Let's begin with an arginine. It sits on a helix of methylated-DNA--[protein]-cysteine S-methyltransferase, a DNA repair enzyme, and offers a partner both a positive charge and a long side chain to lean against. That enzyme is our target, and our binder is an antibody Fv.

Here is the target: MTVKFQEAVLNRVKQIPKGKVTTYGEIARVITGTVTAARAVGQAVARNQYPIIIPCHRVVRSSGDLGGYSLGLDKKIGLLSAEGIEIIGGKILNFEQVLFLFQEKNKRRKSSCVLIRSL

And here is the starting design: VH: QVQLVQSGAEVKKPGSSVKVSCKASGYTSPLASDNWVRQAPGQGLEYLGIIYPYHGTANYNEKFKGRVTITADKSTSTAYMELSSLRSEDTAVYYCARMEPDKDNDLYAVHVWGQGTMVTVSS VL: DVVMTQSPLSLPVTLGQPASISCRSSQSAENEYGLTFLYWFQQRPGQSPRRLIYQVSNRDSGVPDRFSGSGSGTDFTLKISRVEAEDVGVYYCMQERSGLWTFGQGTKLEIK

Predicted starting complex, target first:
């Protein structure tokens, strides 16, 4: 796992809205095109040196189970509950309703890519 | 564990279309992807494309763009692959393959294949 | 535009002996994040394919430890330390790039 990958992961974590969660697999998919990088995402999230500022508490397992958190599971529950997410038995209630999926956007290209396609 | 059951064998005439279904049962995930692969008799594996049912996004092998359409119906947990303008060289077994996070260890993605659907294109 | 080339295409092996299958990618399979999405599949006679190895060297659940994958960049290898009768079939390497799959042409493993 590279520094570039860890930065890409944490940048995607910053994009998870308050009151929503996503999964390790979804972050892997949007960065690499495949969910099979989910383990590498989990490692990058675990190394987050700025919890809360970079909201890794919003990254959960695909089953709706909370998974781990660098500041402990009780803290993760508290942060998510304060955001209006209901948790029962360590599992997110109505998971599909609070699940955030990244949208495929025009790359930053964004300007140069758009210019190329237009021409 | 997820299981994939495909629709039955089909015999088609050149110029027609075929639509193969792939129904998932057991555990399913909003992160599932359904992939389509074919294998002509005695030949290797050839990729057609992918859909993520919850995103609704499909992507295709360039060789088949314009002839293949991959769709999904979340309410029935069923993916579909439709190939149009059939030719004799499209005779093959068509497989669906699903990748999704494991139920118990979602840092691991399970990869499961359907039983295959024989499509025969002949005059 | 990636081409995956396997060698050998036919591999007769004596029971209990090792087998080795090579896979070469026309471009580096390593992405900009240092990840390599290189897979190995087994297709037994009359059956659907089954994934054996994901991301170069990781065995799928239920795959015997006599199977191992290795390699980097453009060159990858599947090894079977002791071939068993149930290992007969065709083996494919596959690269996943931007969500799309590219298969090698396959290696037919037979017991001689």
């Amino acid at each position: 796992m590279t520094v570039k990958f860890q930065e890409a992961v944490l940048n995607r974590v910053k994009q998870i809205p308050k009151g929503k969660v996503t999964t390790y697999g979804e972050i892997a998919r949007v960065i690499t095109g495949t969910v099979t990088a989910a383990r590498a995402v989990g490692q990058a999230v675990a190394r987050n040196q700025y919890p809360i500022i970079i909201p890794c508490h919003r990254v959960v397992r695909s089953s709706g189970d909370l998974g781990g958190y660098s500041l402990g599971l009780d803290k993760k529950i508290g942060l998510l509950s304060a955001e209006g997410i209901e948790i029962i038995g360590g599992k997110i209630l109505n998971f599909e309703q609070v699940l955030f999926l990244f949208q495929e956007k025009n790359k930053r290209r964004k300007s140069s890519c758009v210019l190329i396609r237009s021409l | 564990q997820v299981q994939l059951v495909q629709s039955g064998a089909e015999v088609k005439k050149p110029g027609s279309s075929v639509k193969v279904s792939c129904k998932a049962s057991g555990y399913t995930s909003p992160l599932a992807s359904d992939n389509w692969v074919r294998q002509a008799p005695g030949q290797g594996l050839e990729y057609l494309g992918i859909i993520y049912p919850y995103h609704g996004t499909a992507n295709y092998n360039e060789k088949f763009k314009g002839r293949v359409t991959i769709t999904a119906d979340k309410s029935t947990s069923t993916a579909y692959m439709e190939l149009s303008s059939l030719r004799s060289e499209d005779t093959a077994v068509y497989y669906c393959a699903r990748m999704e996070p494991d139920k118990d260890n979602d840092l691991y993605a399970v990869h499961v294949w359907g039983q295959g659907t024989m499509v025969t294109v002949s005059s | 535009d990636v081409v995956m080339t396997q060698s050998p295409l036919s591999l007769p092996v004596t029971l209990g002996q090792p087998a080795s299958i090579s896979c070469r990618s026309s471009q580096s399979a390593e992405n900009e994040y240092g990840l390599t999405f290189l897979y190995w599949f087994q297709q037994r006679p009359g059956q659907s394919p089954r994934r054996l190895i994901y991301q170069v060297s990781n065995r799928d659940s239920g795959v015997p430890d006599r199977f191992s994958g290795s390699g980097s960049g453009t060159d990858f290898t599947l090894k079977i330390s002791r071939v068993e009768a149930e290992d007969v079939g065709v083996y494919y390497c596959m690269q996943e790039r931007s969500g799309l799959w590219t298969f090698g042409q396959g290696t037919k493993l037979e017991i001689k």

Every structure and binding outcome here is a computational estimate, and none has been measured. Residues are numbered sequentially along each chain, and we compare each mutant with the running best, initially the starting design.

## Light-chain F37T

Light-chain F37T, compared with the running best, is predicted to reduce affinity for the target. The CDR-L1 phenylalanine rests against target T32, T34 and A37. The mutant cannot be placed reliably on the target, so we can only infer that threonine is too short to cover that patch. We keep phenylalanine.

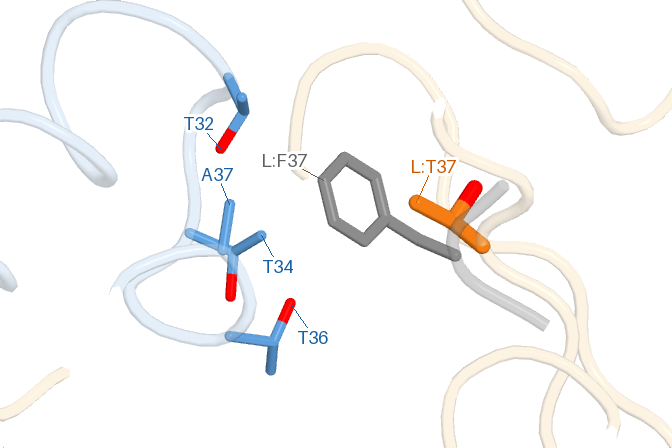
Light-chain F37T, with the old side chain in gray, the new one in orange, and target T32, T34, T36 and A37 in blue. Throughout, dashed lines are the polar contacts of just the one model drawn; the discussion ignores those that don't recur across predictions.

## Heavy-chain N105Y

In the modelled complex, heavy-chain N105Y is an affinity-reducing change. This CDR-H3 asparagine only grazes target R61, and the tyrosine mutant yields no dependable structure, so the contacts don't explain the loss. Asparagine stays.

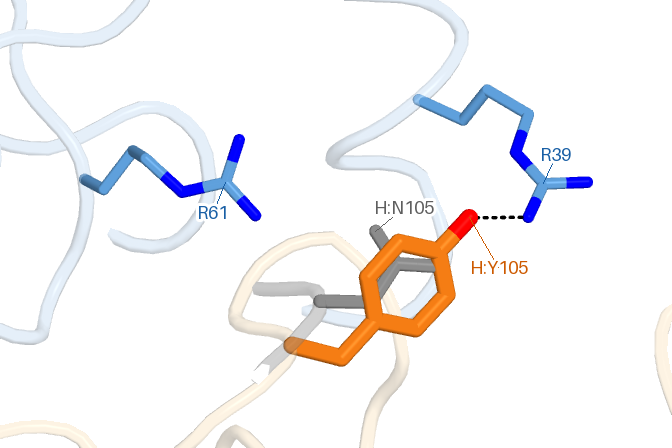
Heavy-chain N105Y with target R39 and R61.

## Heavy-chain L31S

The heavy-chain L31S mutant's predicted affinity is far higher than that of the running best. Leucine, in CDR-H1, lies against target T23, G25 and E26, whereas serine makes a hydrogen bond to E26. Plausibly, a small hydroxyl group suits that carboxylate much better than a bulky hydrocarbon does.

The surroundings shift too. Heavy-chain P30 picks up target L101, and heavy-chain P101 and A109 reach target V35, while heavy-chain Y54 leaves target E96 and heavy-chain H55 leaves target L101. We carry L31S forward.

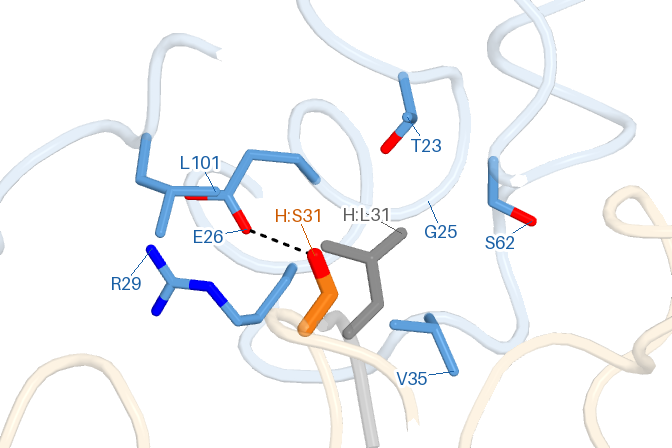
Heavy-chain L31S with target residues including T23, G25, E26 and R29.

## Heavy-chain L107Y

The heavy-chain L107Y mutant is expected to keep roughly the same affinity. This CDR-H3 leucine sits against target Y24, A38 and R39. Tyrosine holds those contacts and extends to target G42, while light-chain F37 gains target T36. The patch seems to accept either large side chain, with no evident reward for extra contact. We stay with leucine.

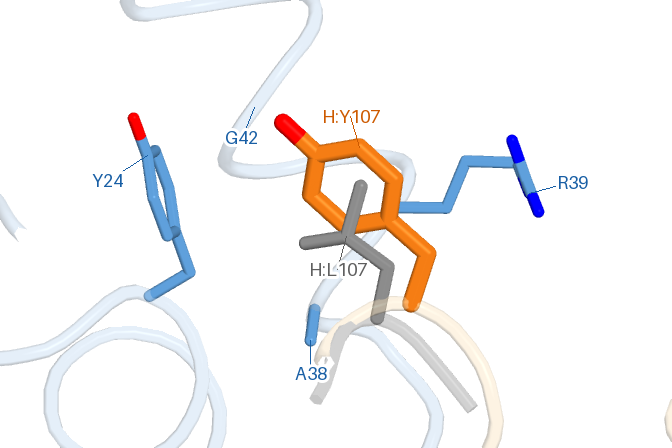
Heavy-chain L107Y with target Y24, A38, R39 and G42.

## Heavy-chain M99L

What about the effect of heavy-chain M99L on affinity? Essentially none is expected. At this CDR-H3 position, methionine and leucine both nestle against target V35 and T36, so a nonpolar side chain of similar size appears to do the same job. Methionine remains.

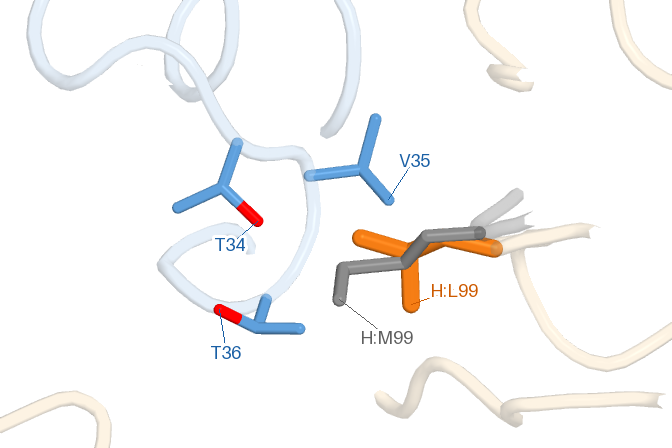
Heavy-chain M99L with target T34, V35 and T36.

## Heavy-chain D106Y

Heavy-chain D106Y is predicted to reduce affinity relative to the running best. The aspartate, in CDR-H3, forms a salt bridge with target R61 and a hydrogen bond to the backbone of target S62. Tyrosine leans on target Y24 and R61 but makes neither polar interaction. The likely lesson is that packing cannot replace a matched charge and hydrogen bond here. We keep aspartate.

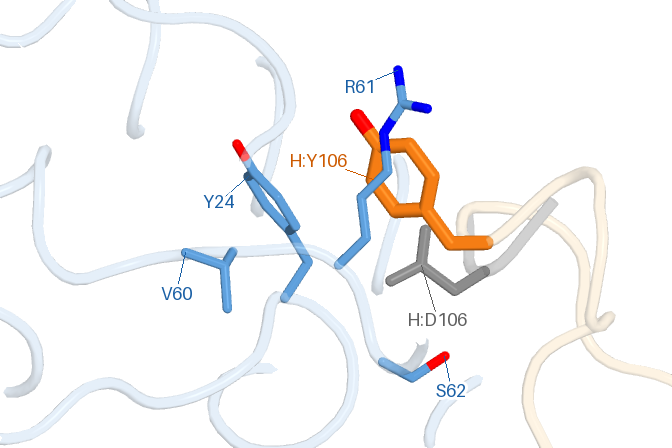
Heavy-chain D106Y with target Y24, V60, R61 and S62.

## Heavy-chain D102Y/light-chain G34P

For the computed complex, heavy-chain D102Y/light-chain G34P is a strongly affinity-reducing change. In CDR-H3, the aspartate just brushes target S62, and tyrosine finds no lasting partner. In CDR-L1, glycine skims target M1 and T2, and proline settles against T2.

Elsewhere, light-chain E32 loses its salt bridge to target K4, and heavy-chain P30 and P101 lose target L101 and V35 respectively, although heavy-chain H55 regains L101. Proline may distort a loop that needs glycine's flexibility, but we can't assign the loss to either substitution alone. Neither goes forward.

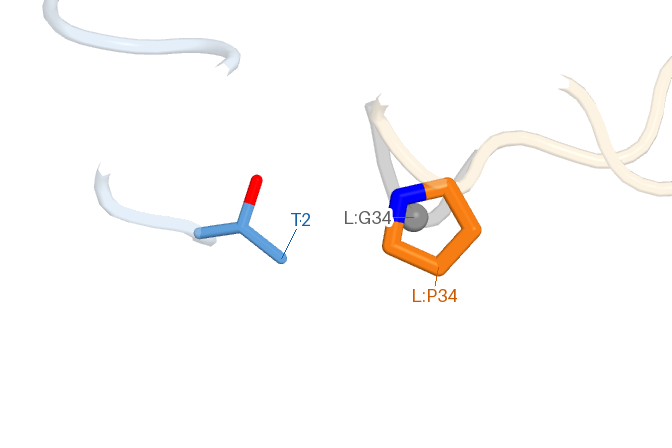
Light-chain G34P with target T2.

## Heavy-chain H55D

By the computed estimate, the heavy-chain H55D mutant's affinity is higher than that of the running best. Here we meet our opening arginine, target R29. The CDR-H2 histidine lies against it and hydrogen-bonds to both it and target E26. Aspartate gives up the E26 bond, but forms a salt bridge with R29 and a hydrogen bond to the backbone of target E104.

Heavy-chain P30 also slips off target L99. A full negative charge beside the arginine probably helps outweigh those losses, and H55D joins L31S in the running best.

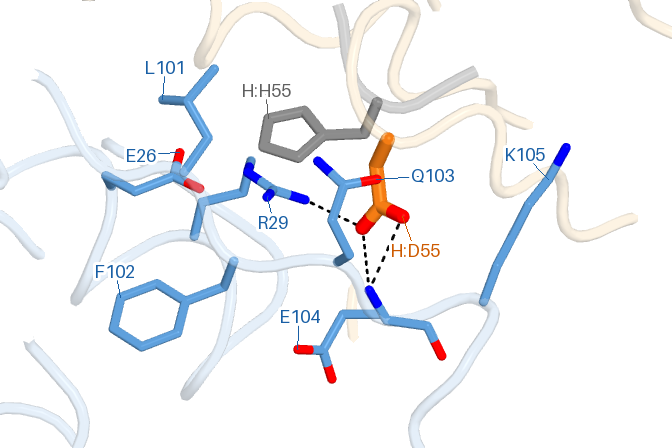
Heavy-chain H55D with target E26, R29 and the stretch from L101 to K105.

## Heavy-chain G56D/E100Q

The heavy-chain G56D/E100Q mutant is predicted to gain affinity. In CDR-H2, glycine hardly reaches target K105, whereas aspartate forms a salt bridge with it. In CDR-H3, glutamate and glutamine alike only graze target V35. Meanwhile, the backbone of heavy-chain Y54 gains a hydrogen bond to target Q103, and light-chain Y39 loses its packing against target T36.

The salt bridge is the tempting explanation, but the substitutions arrive together, so neither can claim the credit. We carry both forward.

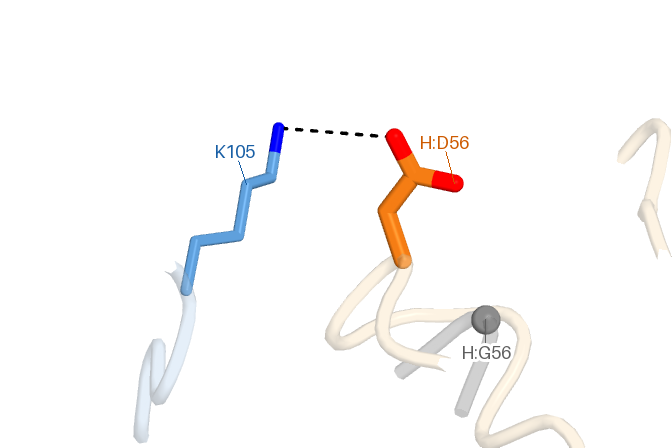
Heavy-chain G56D with target K105.

## Light-chain S98I

The expected effect of light-chain S98I on affinity is next to none. This CDR-L3 serine has only glancing contact with target T32 and G33, and so does isoleucine. The position seems too peripheral for added hydrophobic bulk to matter, and serine stays.

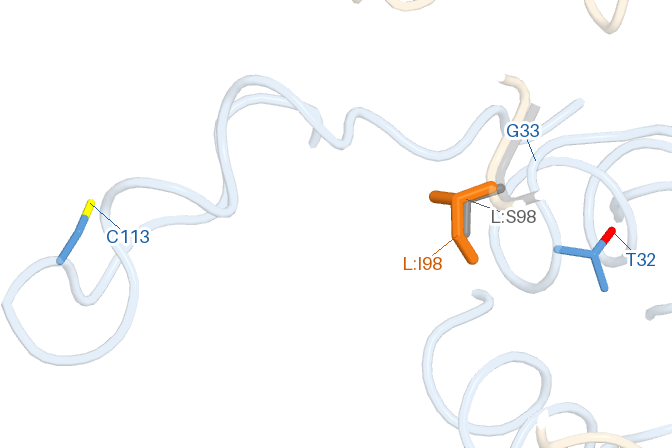
Light-chain S98I with target T32, G33 and C113.

## Heavy-chain S31G

Heavy-chain S31G, compared with the running best, is predicted to reduce affinity. Glycine cannot make serine's side-chain hydrogen bond to target E26 and merely brushes target R29 and V35. Heavy-chain D55 also loses contact with target Q103.

Now recall the leucine. Serine outranks both a larger and a smaller residue, which suggests that the hydroxyl itself matters, beyond any relief of crowding. We keep serine.

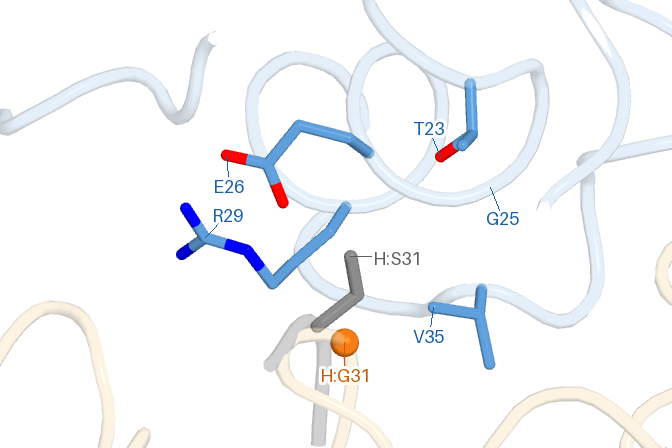
Heavy-chain S31G with target T23, G25, E26, R29 and V35.

## Heavy-chain D55Y/D106L

Heavy-chain D55Y/D106L is computed to be a sharply affinity-reducing change. It removes the aspartates that pair with target R29 and R61 and hydrogen-bond to target E104 and S62. No trustworthy arrangement of the complex emerges, so we have no new contacts to inspect. Losing both charge pairs is a reasonable explanation, though we can't apportion the cost. Both aspartates remain.

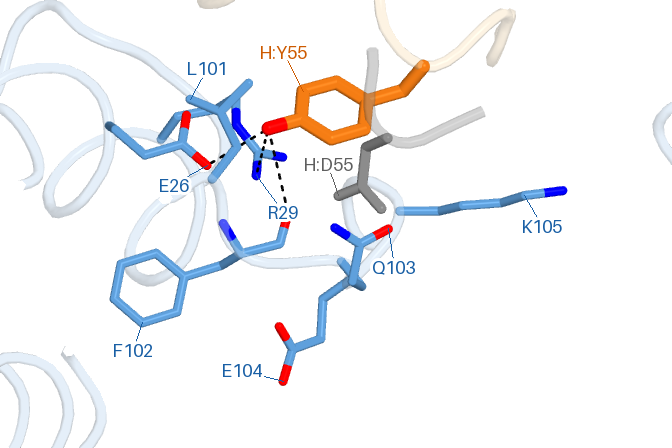
Heavy-chain D55Y with target E26, R29 and the stretch from L101 to K105.

## Light-chain E32L

The light-chain E32L mutant's modelled affinity is lower than that of the running best. The CDR-L1 glutamate lies along target K4 and forms a salt bridge with it. Leucine makes only faint contact with target T2 and K4, presumably because it offers the lysine no opposite charge. Glutamate stays.

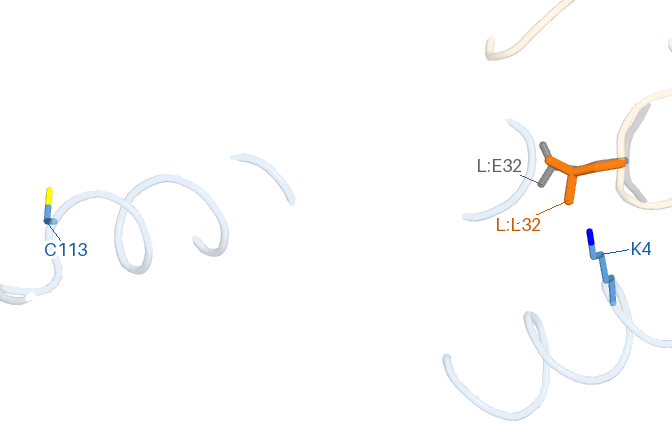
Light-chain E32L with target K4 and C113.

## Heavy-chain Y52S

The heavy-chain Y52S mutant is predicted to lose a great deal of affinity. This CDR-H2 tyrosine lies across target R29 and G33 and hydrogen-bonds to the G33 backbone. Serine has a hydroxyl too, but scarcely reaches R29.

Light-chain E96 also loses its hydrogen bond to target T34, and new packing elsewhere doesn't compensate. The ring probably supplies both a broad surface and the length to deliver its hydroxyl. We keep tyrosine.

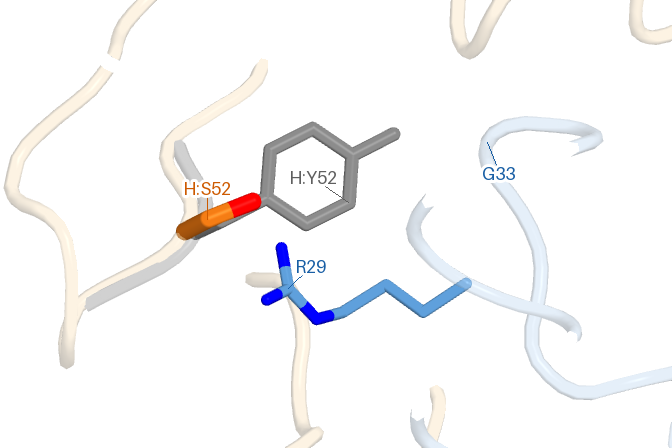
Heavy-chain Y52S with target R29 and G33.

## Light-chain Y39G

For light-chain Y39G, the predicted effect on affinity is about nil. The CDR-L1 tyrosine hydrogen-bonds to target T36, while glycine has no persistent contact. Heavy-chain M99 also loses its packing against target V35, as does light-chain E96 against target T34. The contacts don't tell us why all this costs so little. The running best retains tyrosine.

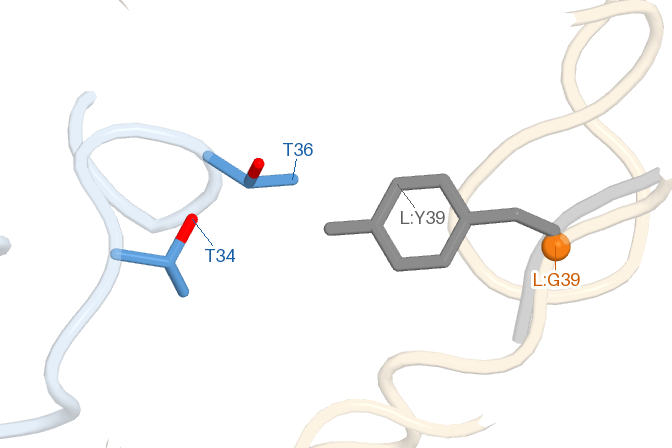
Light-chain Y39G with target T34 and T36.

## What the predictions favor

Our best design overall carries heavy-chain L31S/H55D/G56D/E100Q with an unchanged light chain. It has a confidently modelled interface and is predicted to bind far better than the start.

Here is its sequence: VH: QVQLVQSGAEVKKPGSSVKVSCKASGYTSPSASDNWVRQAPGQGLEYLGIIYPYDDTANYNEKFKGRVTITADKSTSTAYMELSSLRSEDTAVYYCARMQPDKDNDLYAVHVWGQGTMVTVSS VL: DVVMTQSPLSLPVTLGQPASISCRSSQSAENEYGLTFLYWFQQRPGQSPRRLIYQVSNRDSGVPDRFSGSGSGTDFTLKISRVEAEDVGVYYCMQERSGLWTFGQGTKLEIK

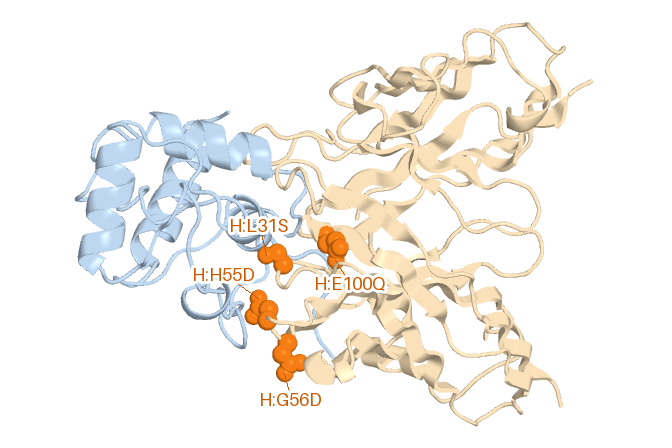
The whole final complex, with the target in pale blue, the binder in pale orange, and side chains that differ from the start as orange spheres.

So what does this target want? The predictions favor acidic side chains facing its basic ones: heavy-chain D55 at target R29, heavy-chain D106 at target R61, and light-chain E32 at target K4. Heavy-chain D56 at target K105 fits that pattern, although we see it only alongside heavy-chain Q100.

They also favor a small hydrogen-bonding residue at heavy-chain 31, facing target E26, and aromatic rings at heavy-chain 52 and light-chain 37, along the target's stretch from R29 to A37. There appears to be more latitude at heavy-chain 99 and 107 and light-chain 39 and 98.

And they argue against replacing the paired acids with leucine or tyrosine, shrinking those rings, putting leucine or glycine at heavy-chain 31, placing tyrosine at heavy-chain 105, or combining heavy-chain D102Y with light-chain G34P.